The problem at this site is to cover exposed nonpolar side chains while accommodating the charged and polar groups beside them. The target is a C-type lectin domain-containing protein from oysters (Ostreidae), and the binder is a helical minibinder of 88 residues. All structures and changes in binding described here are predictions, not measurements.

Target sequence: MENLSTVVLLACLYFPFSEASCVHGWVTFRDKCYFFGKTKETWYAASALCQSFGSKLAEPVTQEEVVFLGRETMQIGNNGDYFIGIHDIFLEGEWMYAYSRKPVTLTMPWASGNPDNYHEEDCVEIDSSPQFHGMWGDALCSYPLYYICEYDSSEYIQAPAVIG

Starting binder: GIMEEKEKELEKELKPKFSKDEREYLIKYFRKMAPEFYKYYKSKSDKYGLSEEEIQKRIIKIIEDEGKIVKAFKELGMFDYLVKKLDQ

The site has two parts. The target's loops present F90, L91, E94 and R101, mainly to binder helix 2. A helical stretch of the target presents Y44, A45, A48, L49, Q51 and S52 to binder helices 3 and 4. Each round mutates the best design so far and is judged against it.

## Round 1: K6→Y, E13→K, L86→F

Next to the starting design, the variant with K6→Y, E13→K and L86→F is predicted to bind better. None of these positions, in helices 1 and 4, holds a steady target contact before or after, and binder K85 loses its hydrogen bond to target Q51. The contacts do not explain the gain, and no single mutation can be credited. All three are carried forward.

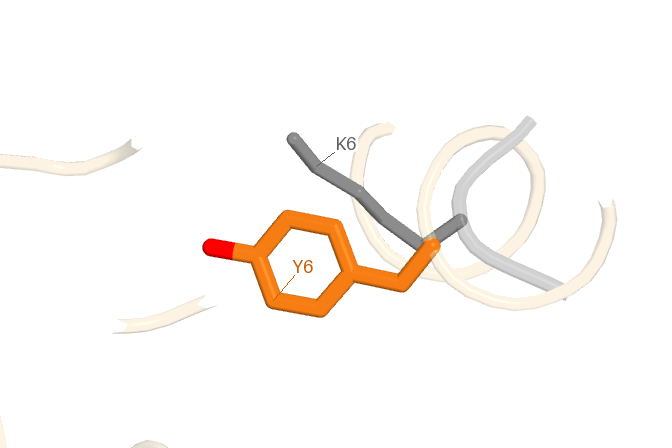
Close-up of K6→Y, with the old side chain gray and the new one orange; target residues, blue in these close-ups, are too distant to appear here. Only one of the repeated predictions is pictured each time, with dashes for its possible hydrogen bonds; the text goes by what most predictions agree on, which may be fewer bonds.

## Round 2: Y48→H

When Y48→H is modeled, the complex is destabilized. In helix 2, binder Y48 packs against target L91 and E94 and hydrogen-bonds to E94. Histidine keeps the bond and the L91 contact but no longer packs against E94, suggesting that the larger ring's reach matters. Binder E36 also loses its salt bridge to target R101. Tyrosine stays.

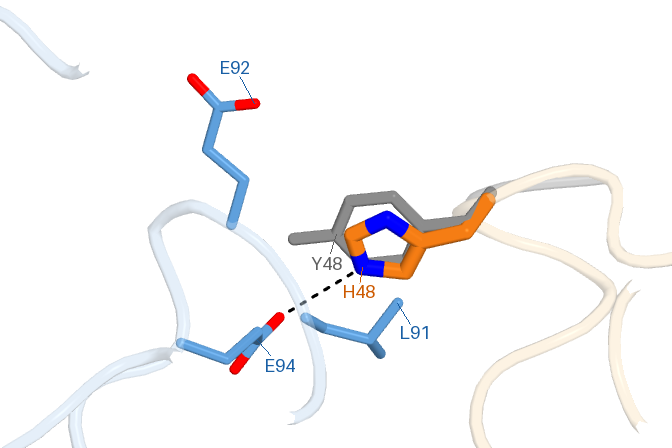
Y48→H beside target L91, E92 and E94.

## Round 3: E36→P, Y48→W, L76→Y

For predicted binding, combining E36→P, Y48→W and L76→Y is highly detrimental. No reliable placement on the target emerges, so the new contacts are unknown. The mutations remove the salt-bridge partner of target R101, change the ring at target L91 and E94, and enlarge the helix 3 residue lying on target A48 and L49. Any could contribute, and none is kept.

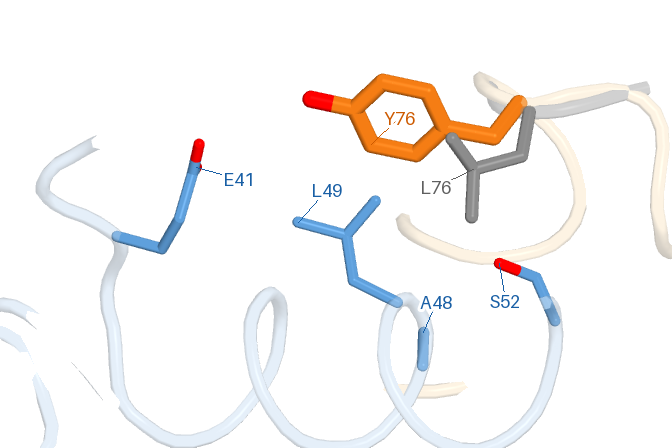
L76→Y overlaid on the earlier design's pose, with target E41, A48, L49 and S52.

## Round 4: F37→M

The modeled interaction of the F37→M variant loses much strength against the best design so far. Binder F37, in helix 2, packs against target F90, whereas methionine only grazes it, and the salt bridge from binder E36 to target R101 disappears. A flexible chain probably cannot replace the broad face of an aromatic ring here. F37 stays.

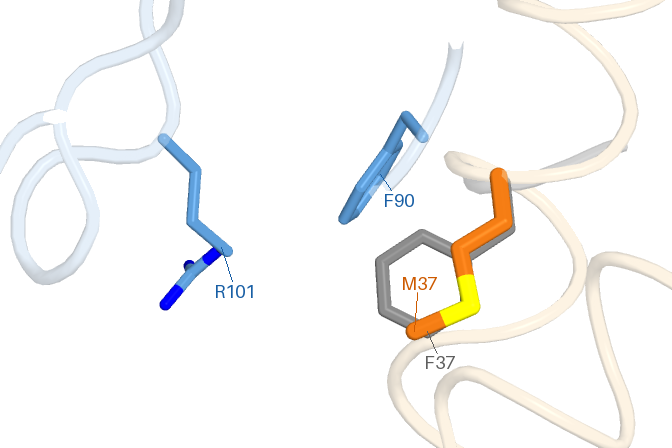
F37→M with target F90 and R101.

## Round 5: F73→W

The predicted effect of F73→W is strongly unfavorable. Binder F73, in helix 3, rests on target A48 and Q51. Tryptophan keeps those contacts and reaches target S52 too, so touching more of the target is not enough. The larger ring may disturb how the helices sit together, and it is rejected.

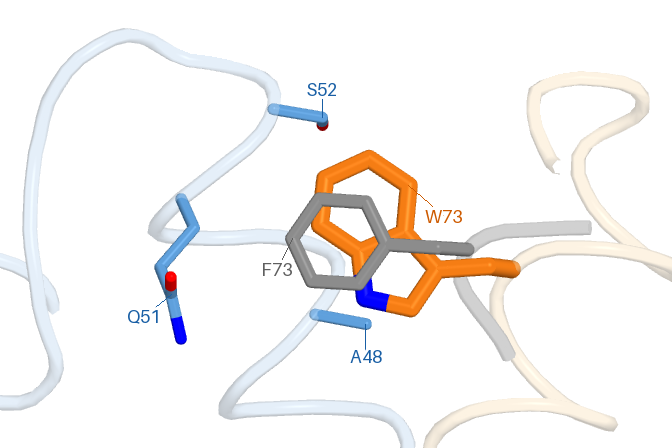
F73→W with target A48, Q51 and S52.

## Round 6: M33→N, E66→K, A72→S

With M33→N, E66→K and A72→S, the binder is expected to bind far worse than the best design so far. Its position on the target becomes uncertain. Binder M33 had packed against target R101 and binder A72 against target A45, while binder E66 had no steady contact. Making two packing residues polar may be costly, but the mutations cannot be separated. All are dropped.

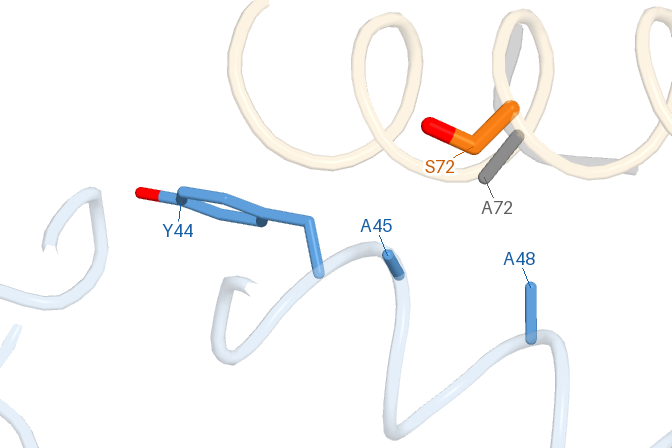
A72→S overlaid on the earlier design's pose, with target Y44, A45 and A48.

## Round 7: A72→L

Modeling A72→L greatly destabilizes the complex. Binder A72, in helix 3, meets target A45, and leucine yields no dependable binding arrangement. Two facing alanines let helices approach closely, so a branched side chain plausibly wedges them apart. Alanine stays.

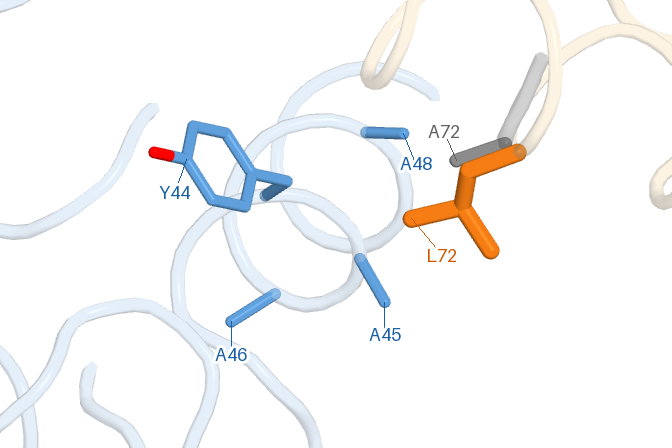
A72→L overlaid on the earlier design's pose, with target Y44, A45, A46 and A48.

## Round 8: M78→Y

For binding to the target, M78→Y is computed to be very detrimental. Binder M78, in helix 4, packs against target S52, while the tyrosine variant cannot be placed with confidence. A large, rigid ring may fit poorly where methionine can bend. The mutation is discarded.

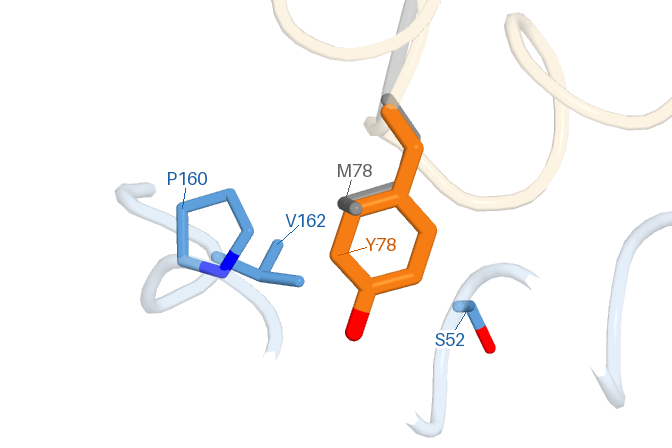
M78→Y overlaid on the earlier design's pose, with target S52, P160 and V162.

## Round 9: E36→P

The predicted interaction with E36→P alone is much weaker than that of the best design so far. Glutamate forms a salt bridge with target R101, but proline makes no lasting contact, and binder Y40 stops packing against target F90. Proline also lacks the backbone NH that a helix uses, so distortion of helix 2 may compound the lost charge. E36 stays, and its replacement could by itself account for round 3.

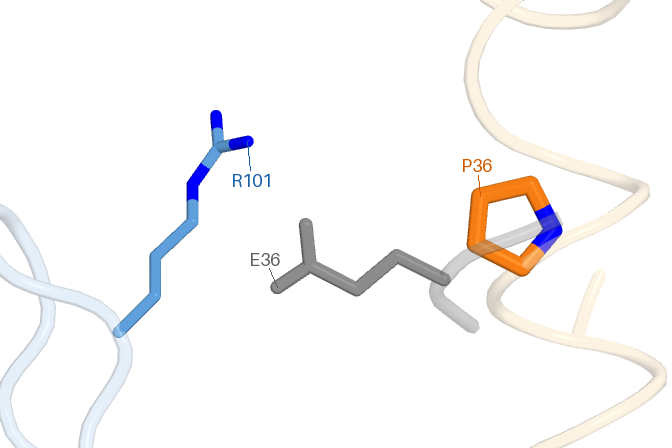
E36→P with target R101.

## Round 10: F73→H

F73→H has an unfavorable effect on computed binding. Histidine still packs against target A48, but trades phenylalanine's packing on target Q51 for a hydrogen bond to it. The polar bond apparently does not repay the lost nonpolar surface. F73 is retained.

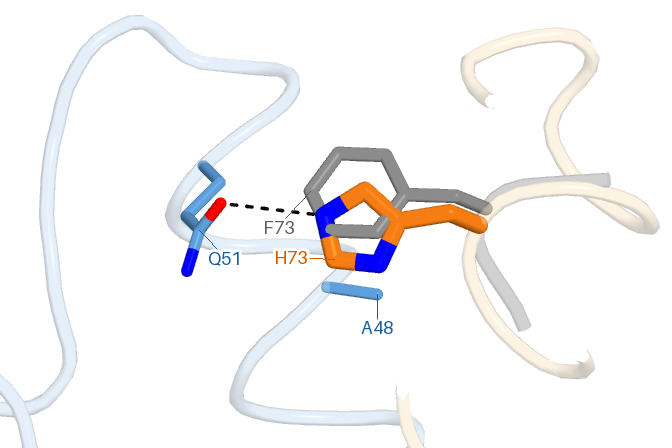
F73→H with target A48 and Q51.

## Round 11: D65→E

Next to the best design so far, the D65→E variant is predicted to bind better. Binder D65, in helix 3, packs against target Y44. Glutamate preserves that packing and adds a hydrogen bond to the tyrosine. Its extra methylene probably brings the same charge within reach, and glutamate generally suits helices better than aspartate. E65 is carried forward.

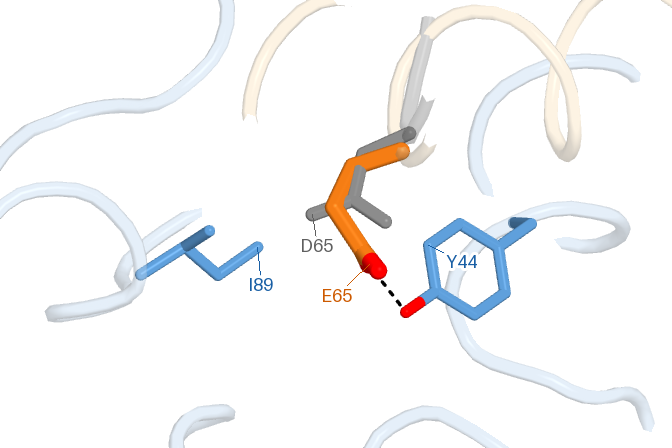
D65→E with target Y44 and I89.

## Round 12: M78→R

When M78→R is modeled, the complex is stabilized. Methionine packs against target S52, whereas arginine only brushes it, so the contacts do not account for the gain. A flexible, charged side chain may simply suit this edge of the interface. R78 is carried forward.

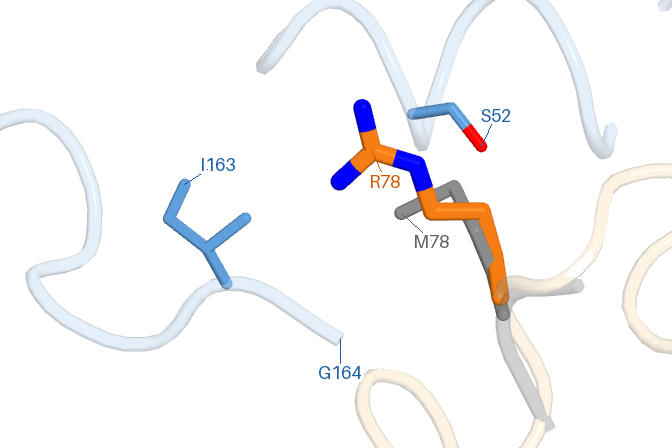
M78→R with target S52, I163 and G164.

## Round 13: Y48→D, D80→E, Y81→N

Together, Y48→D, D80→E and Y81→N are severely detrimental to predicted binding. Aspartate loses binder Y48's hold on target L91 and E94, and may repel E94. In helix 4, position 80 has no steady contact either way, and position 81 loses its faint touch on target Q51.

The interface also rearranges. Binder F37 and Y40 leave target F90, with F37 moving onto target R101, which loses its salt bridge to binder E36. Binder E65 gains packing against target I89 and F90. Losing Y48 is a plausible cause, though it is not isolated here. None of the mutations is kept.

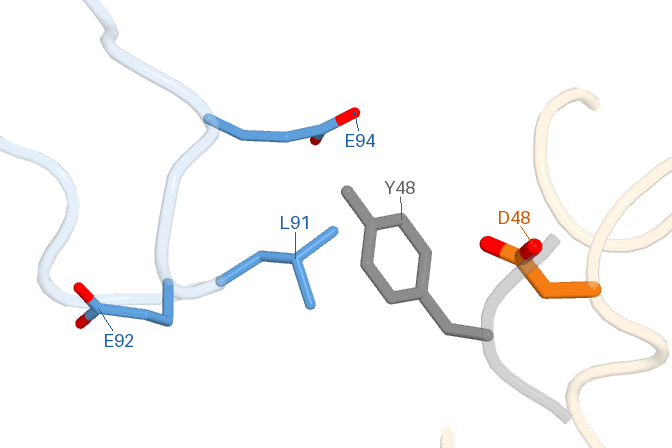
Y48→D with target L91, E92 and E94.

## Round 14: F73→Y

The modeled interaction of the F73→Y variant loses strength against the best design so far. Tyrosine keeps the packing on target A48 but loses that on target Q51. Taken with tryptophan and histidine, this suggests a position sensitive to both ring size and polarity. Phenylalanine stays.

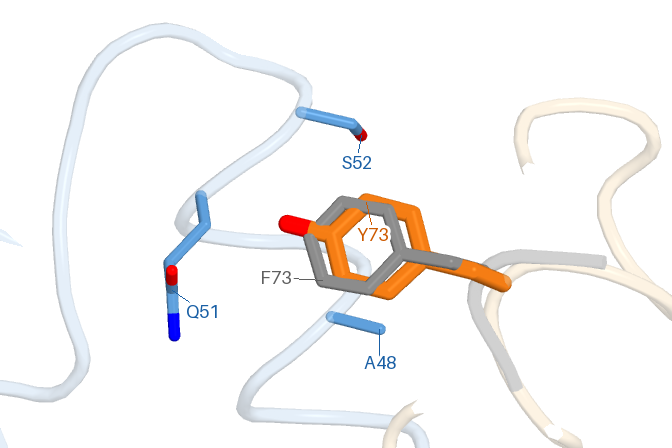
F73→Y with target A48, Q51 and S52.

## Round 15: R78→H

The predicted effect of R78→H is roughly neutral. Histidine packs against target S52 and hydrogen-bonds to it, where arginine hardly reaches it. Closer contact with this serine therefore seems to buy little, although the small ring is tolerated where tyrosine is not. R78 stays.

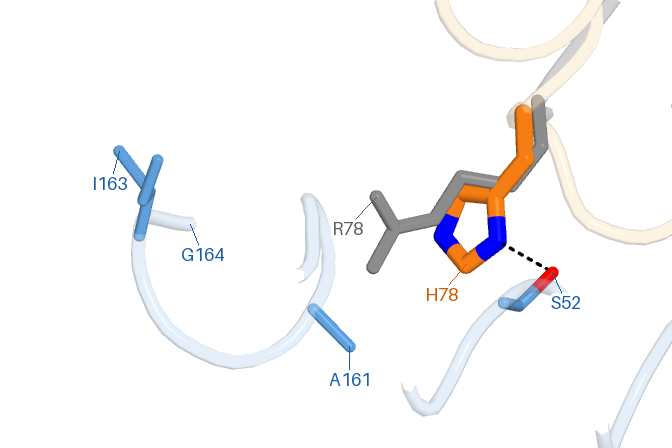
R78→H with target S52, A161, I163 and G164.

## Round 16: F37→M, Y40→V, Y81→A

The variant with F37→M, Y40→V and Y81→A is expected to bind far worse than the best design so far. It has no credible placement on the target. The mutations strip away binder F37's ring at target F90, binder Y40's ring across target F90, L91 and M96, and binder Y81's marginal contact with target Q51. F37→M is already very damaging alone, so the cost of the others is unknown. All are dropped.

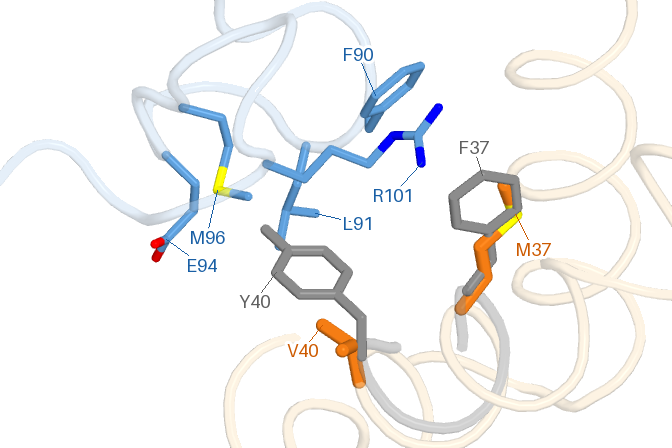
Y40→V and F37→M with target F90, L91, E94, M96 and R101.

## What this target wants

The best design overall comes from round 12 and carries K6→Y, E13→K, D65→E, M78→R and L86→F. It has a confidently modeled interface and is predicted to bind far better than the start.

Final binder: GIMEEYEKELEKKLKPKFSKDEREYLIKYFRKMAPEFYKYYKSKSDKYGLSEEEIQKRIIKIIEEEGKIVKAFKELGRFDYLVKKFDQ

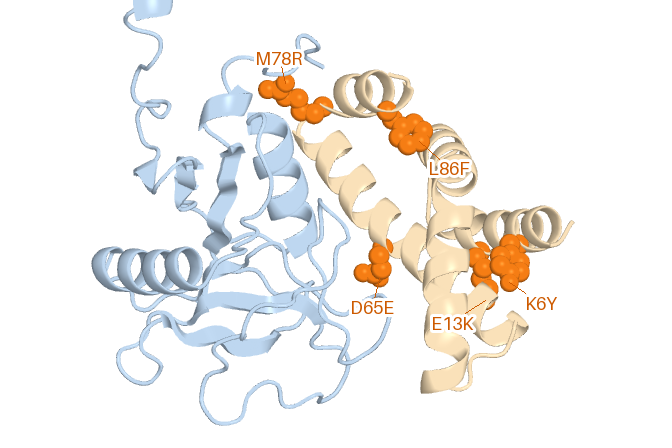
The whole final complex, with the target pale blue, the binder pale orange and side chains that differ from the start as orange spheres.

At the target's loops, the predictions favor aromatic cover for F90 and L91. Binder F37 and Y48 both outperform their single replacements, with Y48 also hydrogen-bonding to target E94. Binder Y40, Y41, R58 and I62 complete this patch, with Y41 and R58 bonding to the backbone of target F90, though none is tested alone. Complementary charges flank it: binder E36 pairs with target R101, and binder K44 and K47 with target E94.

Along the target's helix, the predictions favor a close fit: glutamate at binder position 65 to bond with target Y44, a small alanine at 72 opposite target A45, and phenylalanine at 73 over target A48 and Q51. Binder position 78 does best with arginine or histidine.

The predictions disfavor proline at binder position 36, loss of the ring at 37, a shorter side chain at 48, added bulk at 72, larger or more polar rings at 73, and tyrosine at 78. An added hydrogen bond appears most useful when, as with binder E65, the existing packing survives.